The binder, a nanobody, covers a surface of a Streptomyces ATP-binding protein where helices present hydrophobic side chains among acidic and basic ones, and neighboring loops add tryptophans. All structures and binding effects described here are computed, and none has been measured.

Target sequence: MTTTVLDQSLSRIGWPGAAAREATRAFLARAARLRAPARDGSMDDVLLVVAELVANAIRHTDGPSSLHLELLDDAVDVCVSDPSPRPPEPRTPRTDGTGGWGWFMIQRLATHIRIRPAAGGGKIICAELPW

Starting nanobody sequence: EVQLVESGGGLVQPGGSLTLSCAASGFTISSPVMAWYRQAPGKKRELVAGIYGSYITKYMDSVKGRFTISRDNAKNSVYLQMNSLRAEDTAVYYCAAYDFLSTSGGPPIDYWGQGTLVTVSS

A model of the two together, with the target as the first chain:
């Protein structure tokens, strides 16, 4: 497995966000050794986007299926697969108030966002972040 | 122990101004998303304003141009400057933090203050 790509299945057993977060930290540490991030906060930005994409999948569906990270020429590409075909939405605040930031933050942090249908009937949400 | 303590609420006339403060202890505010929420009687809690990093802010539409969120890392505090207050701004205002950098192995953690009441009334 190259240090420029990570593909990881996310288990529905337990809370998959912890595994996603740990894998992302390890990937970003390797990416930083290959090419310094664009700024000091770039690693935190990627971790925030991963956390929000995973949380969105958990809140709206049966949770995420996989995580893909890739180091590009001037970016890190984050993709999360989700079994729900429903697109992520700007939303009314949820009753606990926590999720209202998620999509807004992704839109402000990412240089490019794309949402594709997955072969199995779900969707893949990808965000490129400066690196 | 993480605590968020709001202050600065009170009674103010329409058109007036208030500054809300949120003092954080038990963590450093420079990393998490910091936000102000409000809840009016009979209404759902709603995001008023949020701040992440040095420049990323979000405001609900009805407060844009009137409210400003800011952060002072030296004082470990977040502020909400509220100008041109209206009766519909009457609510309990809550400071919140979303700590997505937790290494605990569980979900990212949300912290909430106790709230401070703002009443806008003639």
């Amino acid at each position: 497995m190259t240090t420029t790509v990570l593909d990881q299945s996310l288990s529905r057993i337990g809370w998959p966000g912890a595994a996603a977060r740990e894998a992302t930290r390890a990937f970003l540490a390797r990416a930083a050794r290959l090419r310094a991030p664009a700024r000091d906060g770039s690693m935190d930005d990627v971790l925030l986007v991963v956390a929000e994409l995973v949380a969105n999948a958990i809140r709206h569906t049966d949770g995420p299926s996989s995580l893909h990270l890739e180091l590009l020429d001037d970016a890190v590409d984050v993709c999360v697969s989700d079994p729900s075909p429903r697109p992520p939405e700007p939303r009314t605040p949820r009753t606990d108030g926590t999720g209202g930031w998620g999509w807004f933050m992704i839109q402000r942090l990412a240089t490019h966002i794309r949402i594709r249908p997955a072969a199995g009937g779900g969707k893949i949400i990808c965000a490129e972040l400066p690196w | 122990e993480v605590q968020l303590v709001e202050s600065g609420g009170g009674l103010v006339q329409p058109g007036g101004s208030l500054t809300l403060s949120c003092a954080a202890s038990g963590f450093t505010i420079s990393s998490p998303v910091m936000a102000w929420y409000r809840q009016a009687p009979g209404k759902k809690r709603e995001l008023v304003a949020g701040i992440y990093g040095s420049y990323i802010t979000k405001y609900m539409d009805s407060v844009k141009g009137r409210f400003t969120i800011s952060r002072d890392n030296a004082k470990n505090s977040v502020y909400l400057q509220m100008n041109s207050l209206r009766a519909e701004d009457t609510a309990v205002y809550y400071c919140a933090a979303y700590d997505f950098l937790s290494t605990s192995g569980g979900p990212p953690i949300d912290y909430w203050g106790q709230g401070t009441l703002v009443t806008v009334s003639s």

Numbering is sequential along each chain and follows no antibody scheme. The starting design is the first lead, and each mutant is built on and compared with the current lead.

The first mutant, I51Y+P107W, alters CDR2 Ile51, which grazes target Trp101, and CDR3 Pro107, which rests against target Trp15. Computed binding goes down. The mutant has no reliable pose; added bulk or the loss of proline's rigidity may be responsible, but the two mutations cannot be separated.

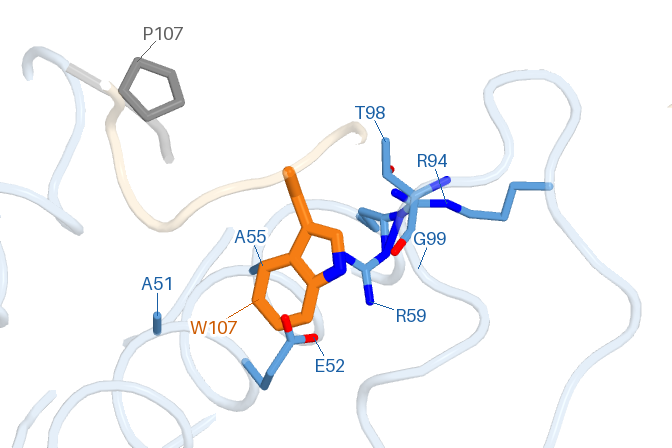
P107W is laid onto the earlier pose near target Glu52, Arg59 and Arg94, with the old side chain gray, the new one orange and target residues blue. Only one of the repeated predictions is pictured each time, with dashes for its possible hydrogen bonds; the text counts only contacts that most of the models share.

G105A+G106S replaces two CDR3 glycines: Gly105 lightly touches target Trp15, Ala18 and Arg21, and Gly106 makes a backbone hydrogen bond to that arginine. Computed binding is essentially unchanged, and the current lead stays. Both new residues only brush the target, suggesting that the lost bond contributes little.

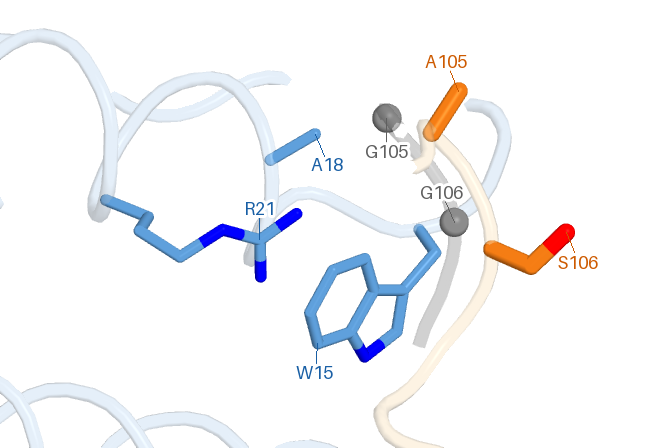
G105A+G106S is shown with target Trp15, Ala18 and Arg21.

In G50R+S104T, the original Gly50 of CDR2 and Ser104 of CDR3 make marginal contact with target Trp101 and Arg21, respectively. This mutant is far inferior by the score. It cannot be placed with confidence, perhaps because a long, charged arginine crowds the tryptophan, although S104T may contribute.

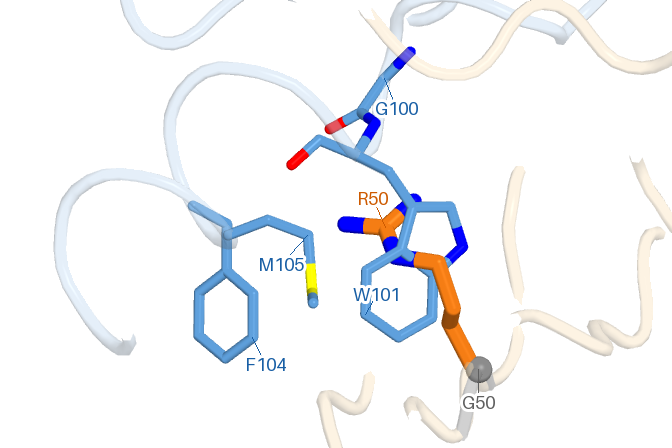
G50R is laid onto the earlier pose beside target Trp101, Phe104 and Met105.

F100K replaces a CDR3 ring that lies against target Asp44, Leu47 and Leu48. Computed binding goes down sharply, and no dependable pose emerges. The leucines probably need a hydrophobic partner, whose loss a positive charge near the aspartate does not offset.

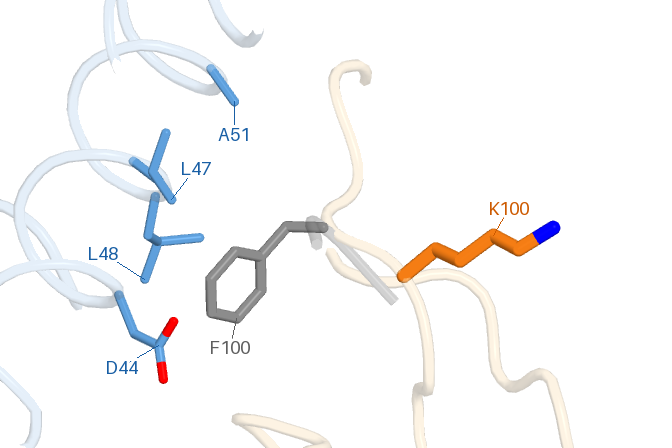
F100K is shown with target Asp44, Leu47 and Leu48.

T57F+K58Y changes CDR2 Thr57, which skims target Phe104 and Arg108, and Lys58, which leans on target Trp101 and Phe104. Computed binding goes up, and this mutant becomes the current lead. Tyr58 keeps both aromatic partners and reaches target Thr92 and Pro93, while Phe57 remains peripheral. Binder Ala35 and Tyr98 gain contact with target Trp101, and binder Tyr55 hydrogen-bonds to target Asp45, although CDR3 loses backbone bonds to target Arg21 and Arg25. Broader aromatic packing is the likely benefit, but this pair alone cannot establish it.

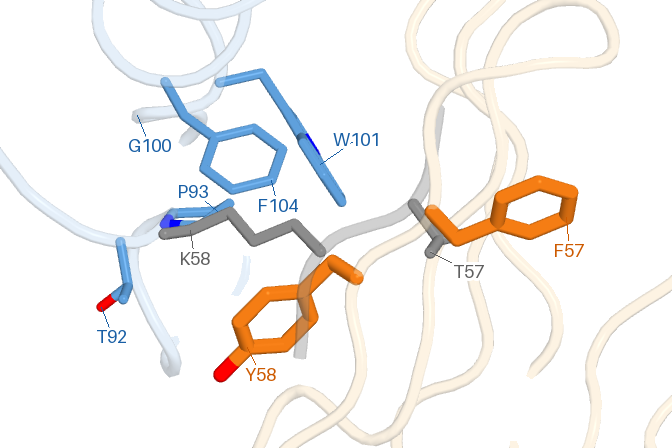
T57F+K58Y is shown with target Thr92, Pro93, Trp101 and Phe104.

G50L+S102Y replaces the glycine bordering target Trp101 and a CDR3 serine with a backbone hydrogen bond to target Arg21. By the score, the result is inferior. Leu50 meets the tryptophan, but binder Ala35 and Tyr58 lose contact with it, and Tyr102 lacks the hydrogen bond. Both mutants at position 50 are consistent with limited room there, though neither isolates it.

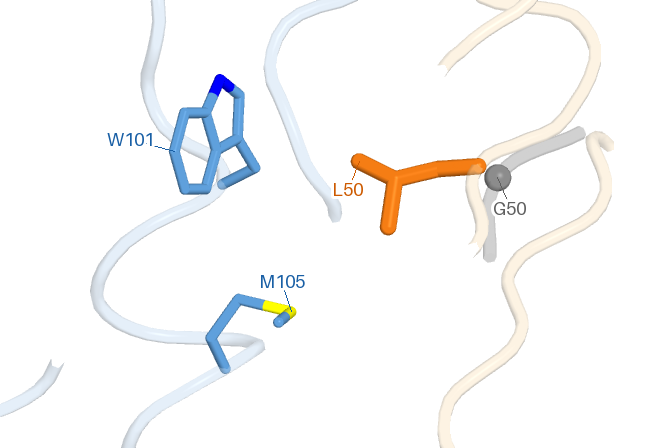
G50L is shown with target Trp101 and Met105.

Y52R removes a CDR2 tyrosine that hydrogen-bonds to target Asp45 and nestles among target Leu48, Met105 and Leu109. Computed binding goes down steeply, leaving no trustworthy pose. Arginine could in principle pair with the aspartate, but presumably suits the hydrophobic surroundings poorly.

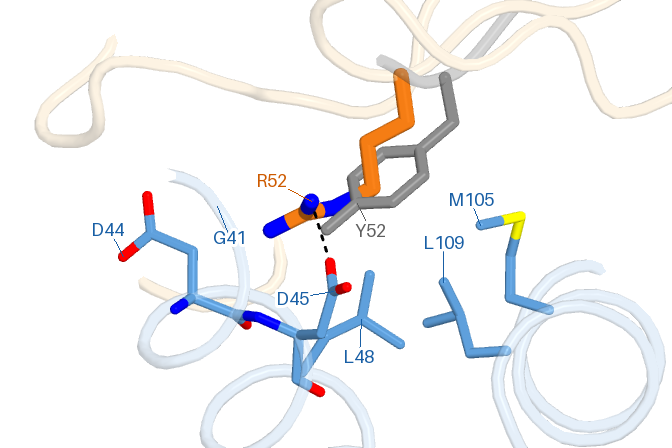
Y52R is shown with target Asp45, Leu48, Met105 and Leu109.

G105E adds an acid where the current lead's glycine makes a backbone hydrogen bond to target Trp15. The two designs are about level by the score, so the glycine stays. Glu105 merely grazes the tryptophan, which suggests that this bond is also dispensable.

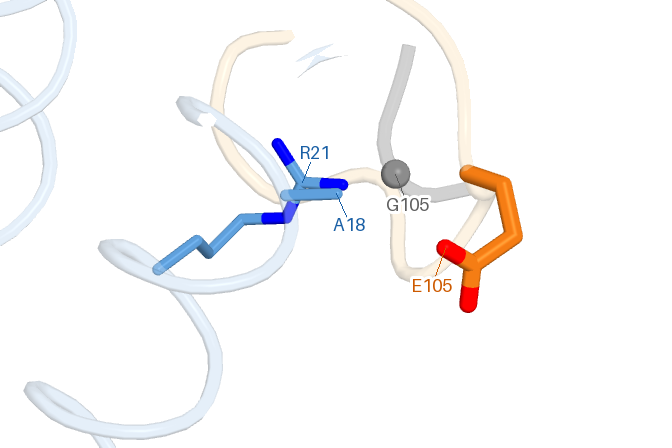
G105E is shown with target Ala18 and Arg21.

Y52N+Y55F changes both Tyr52, with its polar and hydrophobic contacts, and Tyr55, which hydrogen-bonds to target Arg39 and Asp45 and lies against target Arg39 and Leu109. The mutant is greatly inferior by the score, and its pose is uncertain. Losing both hydroxyls that engage the aspartate, along with the ring at 52, is a plausible cause.

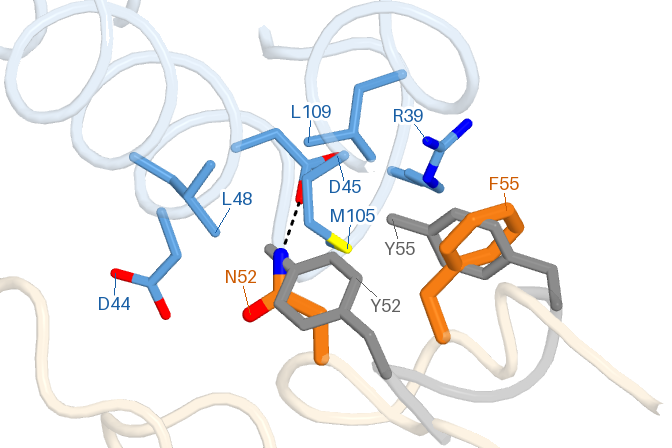
Y52N+Y55F is shown with target Arg39, Asp45, Leu48 and Leu109.

G53R places arginine at a CDR2 position with no consistent target contact. Computed binding goes up, and the mutation is carried forward. Arg53 forms a salt bridge with target Asp44 and rests on target Gly41, while binder Tyr55 loses its bond to target Arg39 and settles against target Asp45. The gain probably comes from complementing an acidic patch without giving up a hydrophobic side chain.

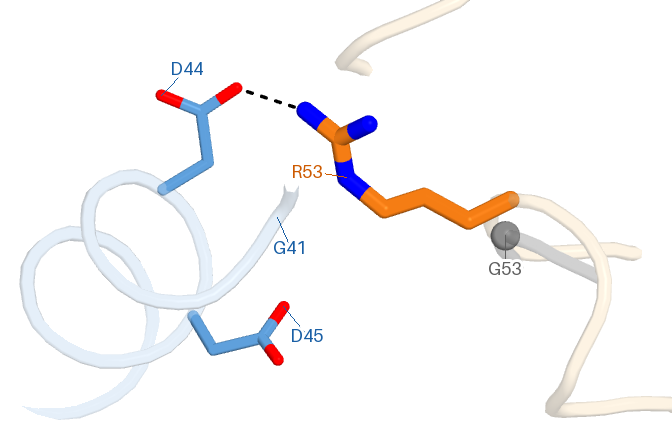
G53R is shown with target Gly41, Asp44 and Asp45.

V33W+G105W enlarges CDR1 Val33, seated against target Trp101 and Met105, and Gly105, now in faint contact with target Trp15, Ala18 and Arg21. Computed binding goes down by a wide margin. Trp33 adds target Phe104, and Trp105 reaches target Gly17, Ala20, Arg21, Val50 and Ala51. However, binder Leu47 and Tyr58 leave target Pro93, and binder Tyr55 no longer packs against target Asp45. One or both large rings may push the binder out of its established fit.

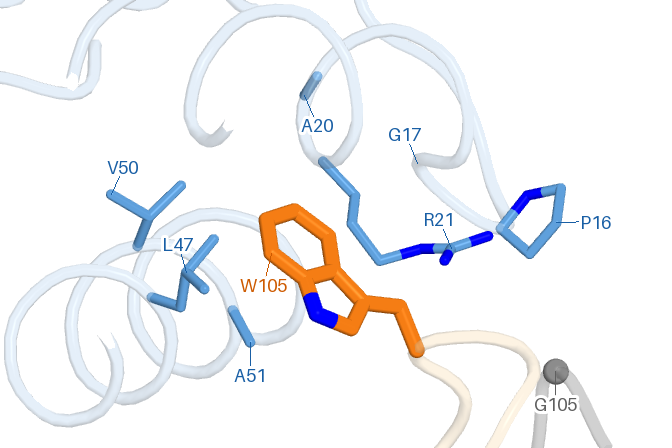
G105W is shown near target Gly17, Ala20, Arg21 and Val50, with the old binder laid onto the new pose.

D110Y replaces a CDR3 aspartate that only skirts the target loop from Gly97 to Gly99. The mutant is superior by the score and takes over as the current lead. Tyr110 lies against both target glycines and hydrogen-bonds to the backbone of Gly99. Further hydrogen bonds join binder Ser31 to target Asp44, and binder Arg45 and Tyr52 to the backbones of target Asp96 and Asp45, respectively. Glycines leave the backbone exposed, which likely suits a flat ring with a polar tip.

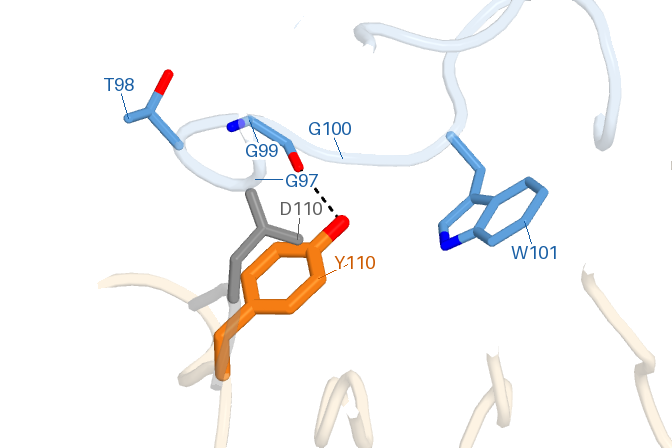
D110Y is shown with the target loop from Gly97 to Trp101.

V33L modestly lengthens the valine that contacts target Trp101 and Met105. Computed binding goes down. Leu33 keeps both partners and CDR3 gains contacts, but the new hydrogen bonds from binder Ser31, Arg45 and Tyr52 disappear. As with tryptophan here, extra volume may shift the surrounding interface.

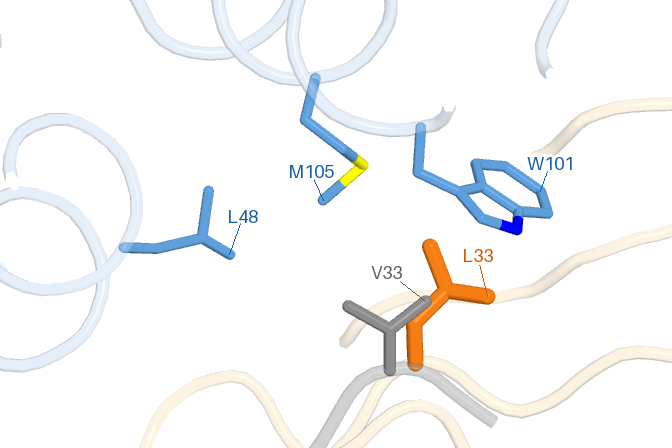
V33L is shown with target Leu48, Trp101 and Met105.

Y58K+G105A restores lysine where Tyr58 contacts target Pro93, Trp101 and Phe104, and replaces the glycine grazing target Trp15 and Ala18. This combination is inferior by the score. Lys58 keeps the aromatic partners and hydrogen-bonds to the backbone of target Gly100, but loses the proline. Binder Val33, Arg45 and Leu47 also lose contacts. Because Ala105 stays peripheral and was tolerated in an earlier pair, the lysine is the likelier cause.

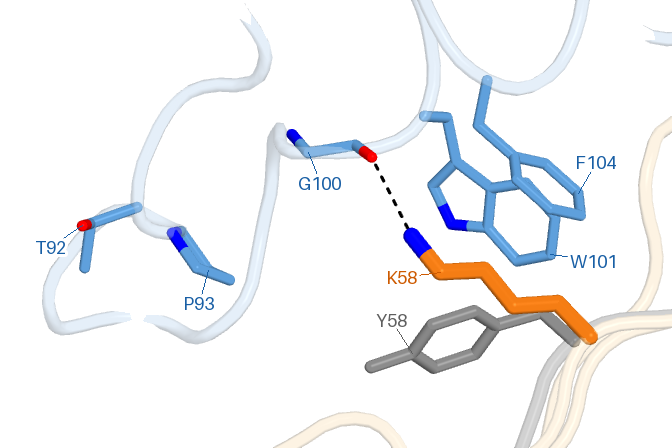
Y58K is shown with target Pro93, Gly100, Trp101 and Phe104.

Y58F removes only the hydroxyl from the same tyrosine, set against the target's proline and aromatic pair. Computed binding goes down. Phe58 retains target Trp101 and Phe104 but trades target Pro93 for Thr92, and binder Val33 loses target Met105. The hydroxyl may help position the ring, though it has no evident hydrogen bond and the contacts explain the result only partly.

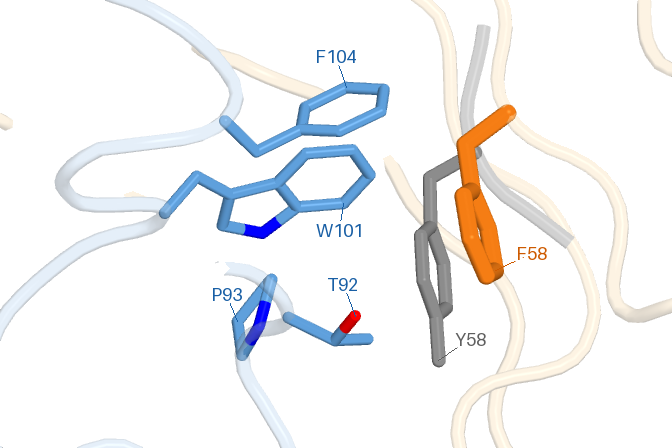
Y58F is shown with target Thr92, Pro93, Trp101 and Phe104.

T103W enlarges a CDR3 threonine in light contact with target Arg21, Glu22 and Arg25. The mutant proves inferior by the score. Trp103 gains a backbone hydrogen bond to target Arg21, but binder Leu101 and Tyr52 lose backbone-mediated bonds to target Arg25 and Asp45, and binder Tyr98 leaves target Gly100. A bulky ring at this charged edge may displace the loop.

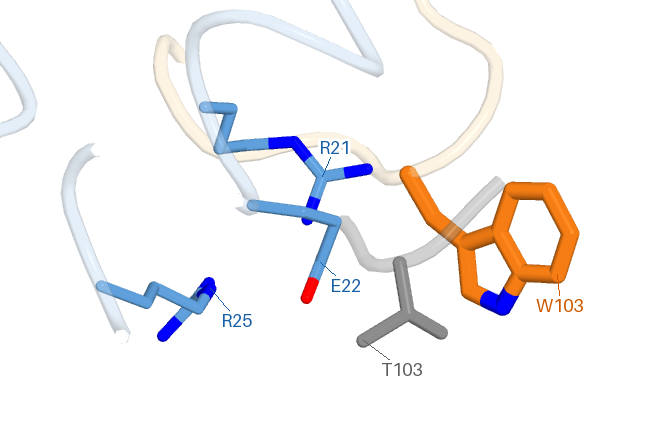
T103W is shown with target Arg21, Glu22 and Arg25.

The best design overall carries G53R+T57F+K58Y+D110Y. It is far superior to the start by the score, and its interface is predicted with confidence.

Final nanobody sequence: EVQLVESGGGLVQPGGSLTLSCAASGFTISSPVMAWYRQAPGKKRELVAGIYRSYIFYYMDSVKGRFTISRDNAKNSVYLQMNSLRAEDTAVYYCAAYDFLSTSGGPPIYYWGQGTLVTVSS

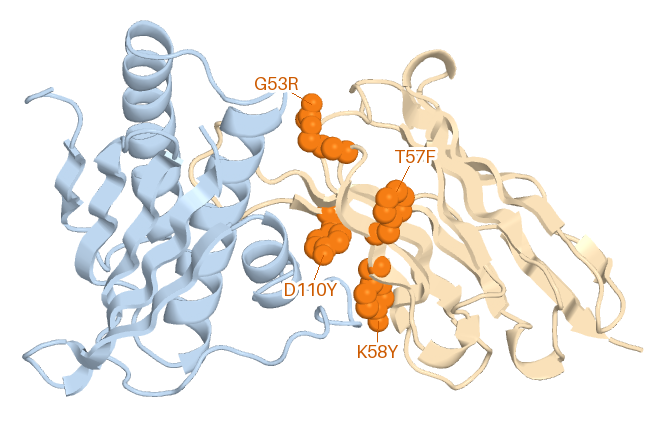
The whole final complex is shown with the target pale blue, the binder pale orange and the side chains that differ from the start as orange spheres.

The predictions favor a binder that covers the target's hydrophobic helical surface with Tyr52, Ile56 and Phe100, while Tyr52 and Tyr55 hydrogen-bond to target Asp45. They favor a positive side chain at binder position 53, where arginine pairs with target Asp40 and Asp44 in the final model. Tyrosine is preferred over lysine or phenylalanine at 58, against target Pro93, Trp101 and Phe104, and over aspartate at 110, along the target's glycine-rich loop. Beside target Trp101, the binder fares best with compact Val33 and probably Gly50. The predictions argue against positive charges in place of the rings at 52 and 100, and against bulk that adds local contacts at the expense of established ones, as tryptophan does at 103.